# Reading a nanobody interface on a SpoIIAA-like protein, edit by edit

The target is a SpoIIAA-like protein from Alphaproteobacteria, and the binder is a nanobody. Residues are numbered sequentially along each chain, not by an antibody scheme.

Target sequence: MTFTVTHDPANFAACLTHVGPVDAEEILASRQELREVAVSRSVRGVLINISDATITAEPVQIIDNVQGLVDELAPGTKLAFVSKAADQETVSMIVATVAHSSGRKVGQFHELEKALGWIRLDWDAAVAAGFVPIAN

Starting binder sequence: QVQLVESGGGLVQPGGSLRLSCAASGSVDGMFFVGWYRQAPGEQRESVASMFINGSTNYADSVKGRFTISRDNAKNTVALQMNSLKPEDTAVYYCHAFEAERGRNGHYWGQGTQVTVSS

Backbone model:
């Protein structure tokens, strides 16, 4: 098992962390667990941290996983992705594209604390504090 | 609304080459992800080659160095150049595209073109 799902009540977040190789079976399993925690705890946002992960799933599987996540979360739930700056370009592009087409509040970050702040704060407060998503 | 039509399949000897082409009908400007899949009899469909809108490509290990995917946005086509063909490459080849459209993201598939590599 190479993922952990936790509830962060101080940030109103359900947090998924992947470490090491991540295949299609694992991203499906972690998505299901993340959704269950997010719904049961009525979170304001979900956070997916792939900074220490290597995504080995095929591009179509990644696309379908992100689309499924966007479709399954309650309206208004924020979605944050945290990744290293340079080595997750394909996943970052998929997330940006699916988020744009879905109309959901989705943000990409290189720093965990900026993602958590973005989740817990209203947009205006997040902008004032500098907790804004990267364009990628 | 997008229709994909493959062409260029056929019978070829081992070591030969083929070029598959996929024509898209309708508007496909900004198609996020395009690719080629193949399916041999009794096997699952597998990804062969793919390309994102930014030009980034992916290949199955079994075809790296032999196959090349390319896109011609002016002609609205996707091609697969297949060199050094082996009998194991025998399959139906399918063109695939993913369109990211607000409110209706979707996958599109062609009907397939047969490639047979045999003496």
């Amino acid at each position: 098992m190479t993922f952990t799902v936790t509830h962060d009540p101080a940030n109103f977040a359900a947090c998924l962390t992947h470490v090491g190789p991540v295949d299609a079976e694992e991203i499906l399993a972690s998505r299901q667990e993340l959704r269950e925690v997010a719904v049961s705890r009525s979170v304001r946002g979900v956070l997916i941290n792939i900074s220490d992960a290597t995504i080995t799933a095929e591009p179509v599987q990644i696309i379908d996983n992100v689309q499924g996540l966007v479709d399954e979360l309650a309206p208004g739930t924020k979605l944050a992705f945290v990744s290293k700056a340079a080595d997750q370009e394909t996943v970052s592009m998929i997330v940006a594209t699916v988020a744009h087409s879905s109309g959901r509040k989705v943000g990409q970050f290189h720093e965990l604390e900026k993602a958590l702040g973005w989740i817990r704060l209203d947009w205006d407060a997040a902008v004032a504090a500098g907790f804004v998503p990267i364009a990628n | 609304q997008v229709q994909l039509v493959e062409s260029g399949g056929g019978l070829v000897q081992p070591g030969g080459s083929l070029r598959l082409s996929c024509a898209a009908s309708g508007s496909v400007d900004g198609m996020f992800f395009v690719g080629w899949y193949r399916q041999a009899p009794g096997e699952q469909r597998e990804s062969v080659a793919s390309m994102f809108i930014n030009g980034s490509t992916n290949y199955a290990d079994s075809v790296k160095g032999r196959f090349t995917i390319s896109r011609d946005n002016a002609k609205n086509t996707v091609a697969l150049q297949m060199n050094s063909l082996k009998p194991e490459d025998t399959a139906v080849y399918y063109c695939h595209a993913f369109e990211a459209e607000r409110g209706r993201n979707g996958h599109y598939w062609g009907q397939g073109t047969q490639v047979t590599v045999s003496s």

The structures and the changes in binding described here are all computed; none has been measured in a lab.

## The CDR3 loop: positions 102 and 100

Trial 1 is R102K, in the binder's CDR3. The R102K variant, modelled in complex with the target, is seemingly no different as a binder, so the starting design remains the incumbent. The binder's R102 rests against the target's S101, while K102 only grazes it. Both side chains are long and positively charged, and the weaker contact appears to cost little.

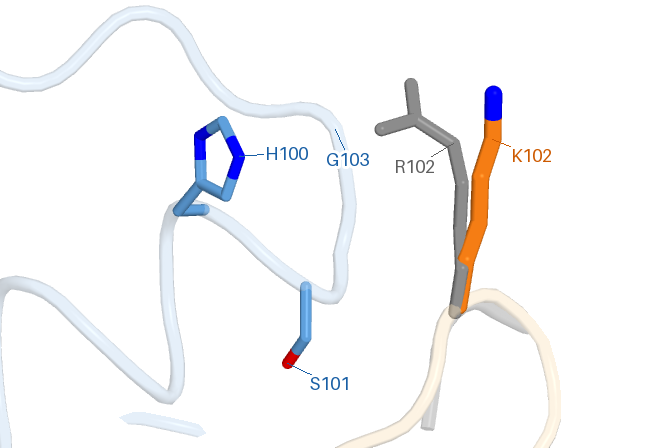
The R102K edit in close-up, with the old side chain in gray, the new one in orange and the target's H100, S101 and G103 in blue. Only one of the repeated predictions is pictured each time, with dashes for its possible hydrogen bonds; the description keeps to bonds found in a majority of the models.

Trial 2 is A100P, two positions earlier in the same loop. With this edit, the binder is predicted to bind the target less readily, and the incumbent stays. A100 sits lightly near the target's T97 and S101; P100 makes fuller contact with T97. Around it, the binder's F98 reaches the target's Q67, G103 forms a backbone hydrogen bond to Q67, and R104 forms a salt bridge with D71. In exchange, R102 loses its contact with S101, and N105 loses both its hydrogen bond to Q67 and its packing there. Perhaps the losses outweigh the gains, but the contacts alone don't settle it.

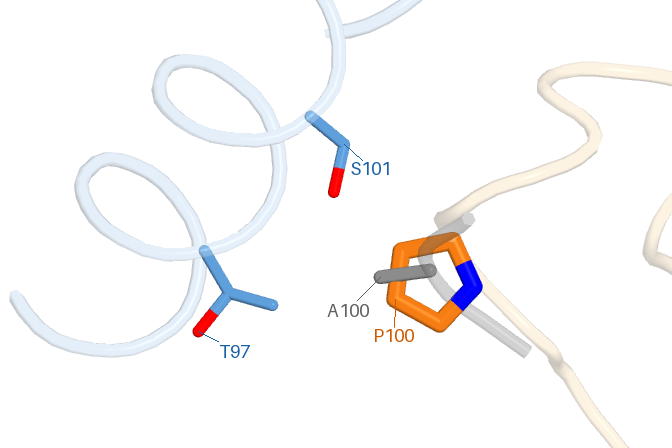
The A100P edit in close-up, with the target's T97 and S101.

## CDR1 and CDR2: positions 33, 53 and 58

Trial 3 is F33L, in CDR1. In the F33L variant, the binder's hold on the target is predicted to be stronger, and this design becomes the incumbent. F33 lies against the target's P59, V60 and I63, whereas L33 keeps only I63. Elsewhere, the binder's N58 now meets P59, and R102 lets go of S101. The contact list gets no richer here, so it doesn't explain the gain. One possibility is that leucine, still greasy but smaller than phenylalanine, fits this spot more comfortably.

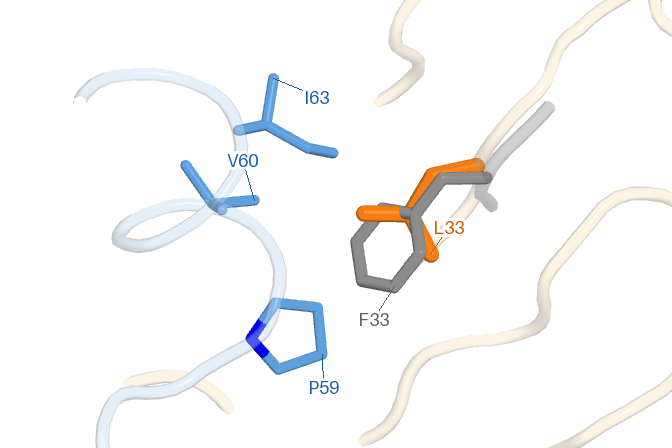
The F33L edit in close-up, with the target's P59, V60 and I63.

Trial 4 combines I53N/N58Y in CDR2 with E101R in CDR3, on top of L33. This variant has been scored against the incumbent, and its predicted binding was judged better, so all three edits are carried forward. The clearest change is at position 58: the binder's N58 touches the target's P59, while Y58 covers both P59 and E58. The framework joins in, with the binder's Y37 hydrogen-bonding to E58 and packing on it, and S47 packing there too. By contrast, I53 has no steady contact and N53 only brushes M93, while position 101 stays at the margin of S101 before and after. Tyrosine's larger aromatic side chain may help at position 58, but the edits came together, so none can claim the gain.

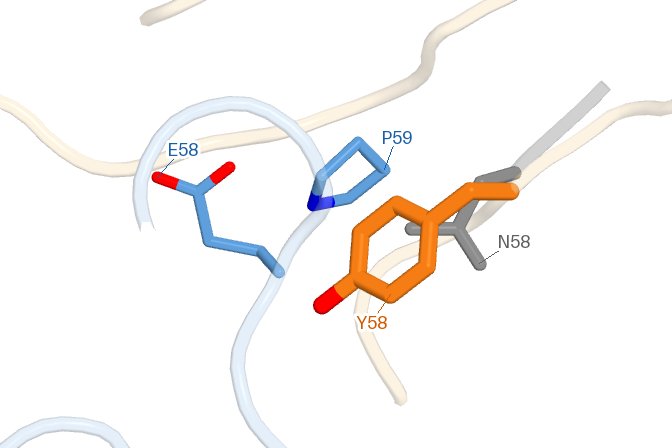
The N58Y edit in close-up, with the target's E58 and P59.

## Positions 107 and 32

Trial 5 is H107K, near the end of CDR3. The H107K variant's affinity for the target is estimated to be far lower than the incumbent's, and the edit is dropped. H107 packs on the target's V60 and hydrogen-bonds to D64. K107 forms a salt bridge with D64 but no longer packs on V60. On charge alone, lysine looks like a sensible partner for an aspartate; the result suggests that the lost packing may matter more.

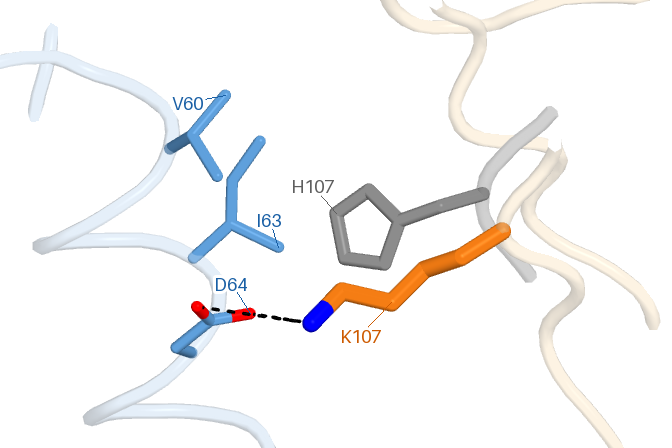
The H107K edit in close-up, with the target's V60, I63 and D64.

Trial 6 is F32S, in CDR1. The F32S variant, modelled in complex with the target, is seemingly a much weaker binder, and the incumbent stays. F32 nestles among the target's I63, M93, I94 and T97; S32 just reaches T97. The whole pose shifts. The binder's Y37 swaps its contacts with E58 for a hydrogen bond to the backbone of V60, S47 makes a backbone hydrogen bond to E58, and the binder's E46 comes close to E58, a meeting of like charges. The binder's F52 also loses P59. A small polar serine probably cannot fill the space of an aromatic ring here.

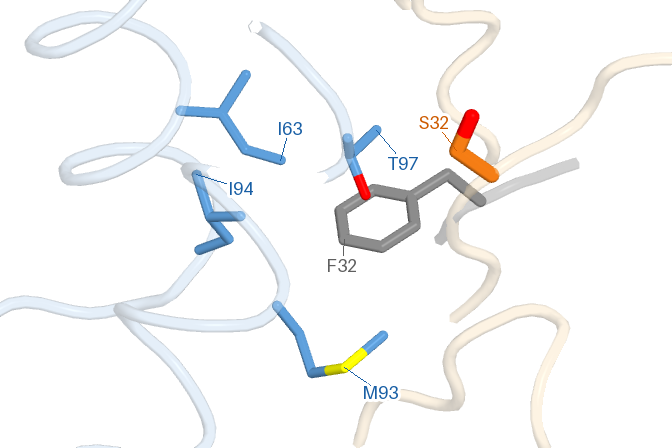
The F32S edit in close-up, with the target's I63, M93, I94 and T97.

Trial 7 is F32E, at the same position. With this edit, the binder is predicted to bind the target far less readily, and the incumbent is kept. E32 has only a light touch on M93 in place of phenylalanine's four-residue contact. The pose shifts again, and the binder's N105 loses its hydrogen bonds to the target's Q67 and S101. A negative charge is likely a poor match for this largely hydrophobic patch.

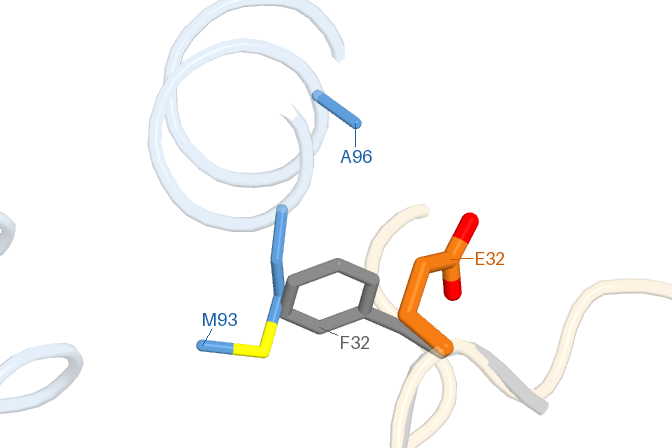
The F32E edit in close-up, with the old binder laid onto the new pose and the target's M93 and A96 shown.

## Loop positions 102 and 53

Trial 8 is R102E, back in CDR3. In the R102E variant, the binder's hold on the target is predicted to be about the same, and the incumbent stays. In the incumbent, R102 lightly touches the target's H100, S101 and G103; E102 keeps a slight contact with S101 alone. Even a reversal of charge seems to matter little where the side chain is so loosely engaged.

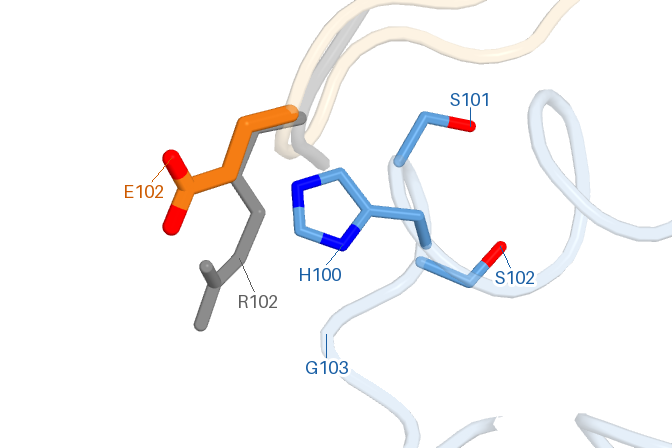
The R102E edit in close-up, with the target's H100, S101, S102 and G103.

Trial 9 is N53G, in CDR2. The N53G variant has been scored against the incumbent, and its predicted binding was judged roughly equivalent, so N53 is retained. The asparagine only skims the target's M93, and glycine, with no side chain to offer, has no steady contact at all. There was probably little here to lose.

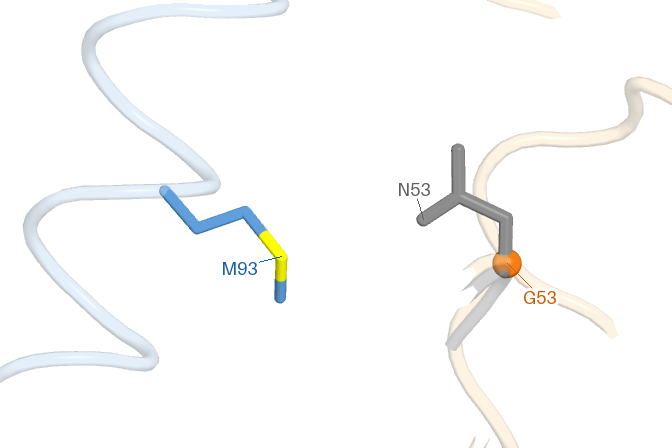
The N53G edit in close-up, with the target's M93.

## Across the three loops

Trial 10 is F32L, which keeps position 32 hydrophobic. The F32L variant's affinity for the target is estimated to be lower than the incumbent's, and phenylalanine stays. L32 still packs on the target's M93 and T97 but gives up I63 and I94. The drop is smaller than with serine or glutamate, which suggests that greasiness helps here and that the broad aromatic ring adds something more.

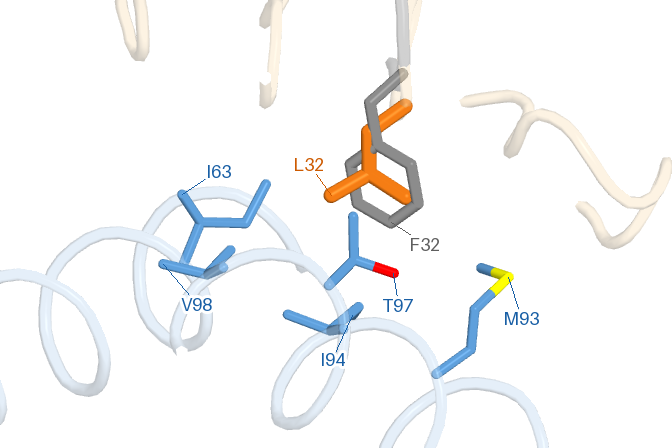
The F32L edit in close-up, with the target's I63, M93, I94, T97 and V98.

Trial 11 changes three CDR3 positions together: H96D/F98W/G103H. The triple variant, modelled in complex with the target, is seemingly a far weaker binder, and the incumbent stays. In the incumbent, H96 sits at the edge of the target's V60, F98 packs on I63 and V98, and the binder's G103 shares a backbone-to-backbone hydrogen bond with S101. The variant yields no arrangement reliable enough to read new contacts from, so the harm cannot be pinned on any one edit.

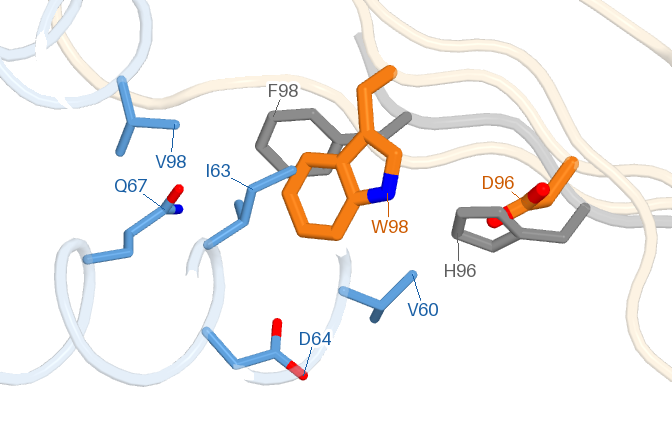
The F98W and H96D edits in close-up, with the target's V60, I63, D64, Q67 and V98.

Trial 12 is F52N, in CDR2. With this edit, the binder is predicted to bind the target far less readily, and the incumbent holds. F52 packs on the target's P59, T90, M93 and I94. With asparagine, the model no longer places the binder with any confidence. A polar side chain is probably a poor substitute for a large aromatic one on this surface.

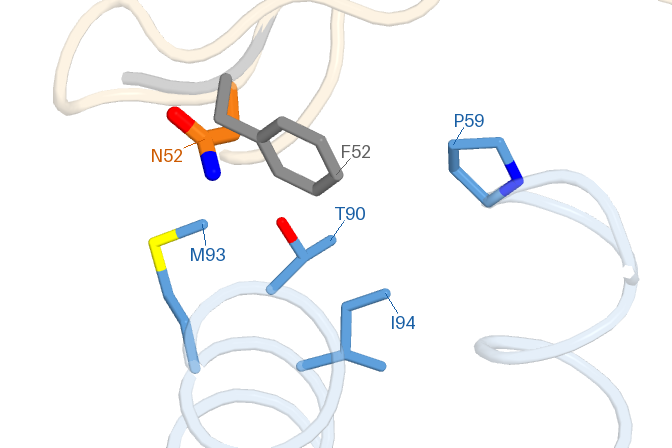
The F52N edit in close-up, laid onto the earlier design's pose, with the target's P59, T90, M93 and I94.

Trial 13 is another triple, Y58V/F98L/H107L. In this variant, the binder's hold on the target is predicted to be much weaker, and none of the edits is kept. Together they replace Y58, which covers the target's E58 and P59; F98, which packs on I63 and V98; and H107, which packs on V60 and hydrogen-bonds to D64. Again the predicted pose is too uncertain to show what replaces them. Two aromatic side chains and a polar contact are removed at once, so the blame cannot be divided.

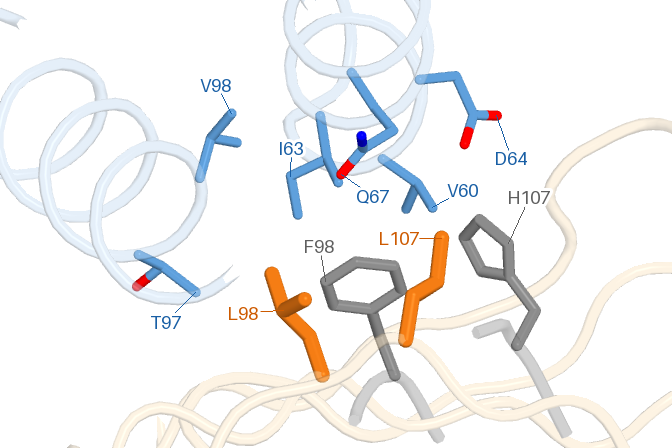
The F98L and H107L edits in close-up, with the target's V60, I63, D64, Q67, T97 and V98.

Trial 14 is R102L. The R102L variant has been scored against the incumbent, and its predicted binding was judged about equal, so R102 stays. L102 has the same kind of glancing contact as arginine, with the target's H100, S101 and G103, plus S102. A hydrophobic side chain seems to find nothing substantial to pack against here.

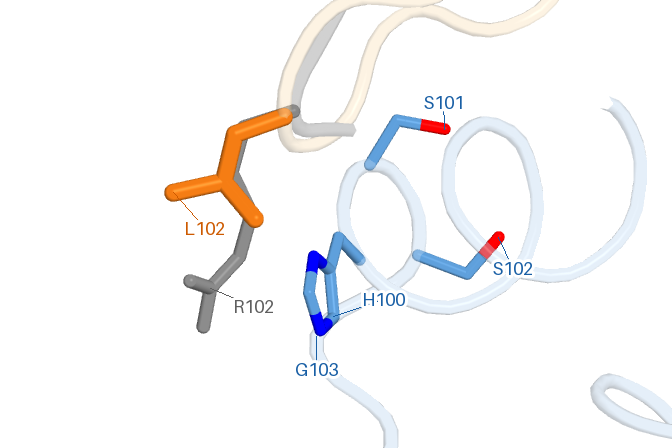
The R102L edit in close-up, with the target's H100, S101, S102 and G103.

Trial 15 is F52E. The F52E variant's affinity for the target is estimated to be far lower than the incumbent's, and F52 remains. As with asparagine, the model finds no dependable pose, so only the old contacts with P59, T90, M93 and I94 can be described. A charged side chain probably suits this mostly hydrophobic surface badly.

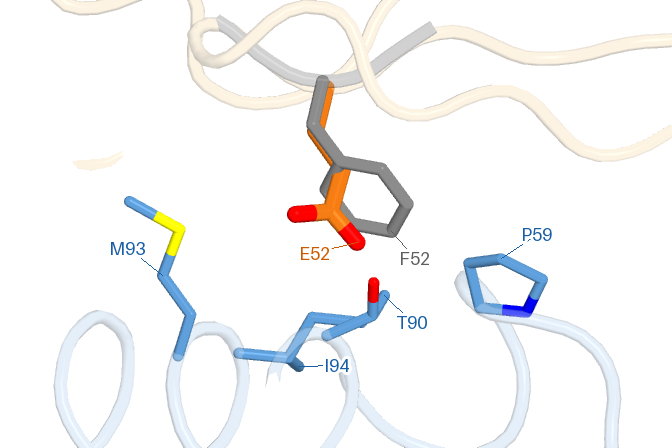
The F52E edit in close-up, with the target's P59, T90, M93 and I94.

The overall best is therefore the design from trial 4, carrying F33L and I53N/N58Y/E101R. It is predicted to bind far better than the starting design, though its modelled interface earns only moderate confidence.

Final binder sequence: QVQLVESGGGLVQPGGSLRLSCAASGSVDGMFLVGWYRQAPGEQRESVASMFNNGSTYYADSVKGRFTISRDNAKNTVALQMNSLKPEDTAVYYCHAFEARRGRNGHYWGQGTQVTVSS

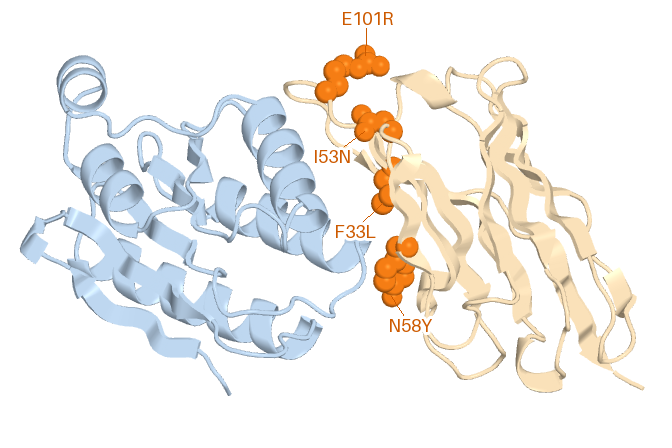
The whole final complex, with the target in pale blue, the binder in pale orange and the side chains that differ from the start as orange spheres.

## What this target wants from a binder

The predictions favor a hydrophobic core built on the binder's F32 and F52, which share the target's M93 and I94. At position 32, phenylalanine does better than leucine, and much better than serine or glutamate. At 52, asparagine and glutamate are both heavily penalized. Position 33 also wants a hydrophobic side chain, with leucine favored over phenylalanine.

Around that core, Y58 looks valuable beside the target's E58 and P59, and F98 beside I63 and V98, but both were tested only in combination with other edits. H107 is better supported: it pairs packing on V60 with a hydrogen bond to D64, and lysine's salt bridge is no substitute. The binder's N105, bonded to Q67 and S101, and the backbone of its G103, bonded to S101, also appear to contribute, though neither was tested alone.

Position 102 tolerates positive, negative and hydrophobic side chains alike, and glycine serves about as well as asparagine at 53, so neither seems a promising place to look for gains. What the predictions advise against is polar or charged side chains at 32 and 52, lysine at 107, and proline at 100.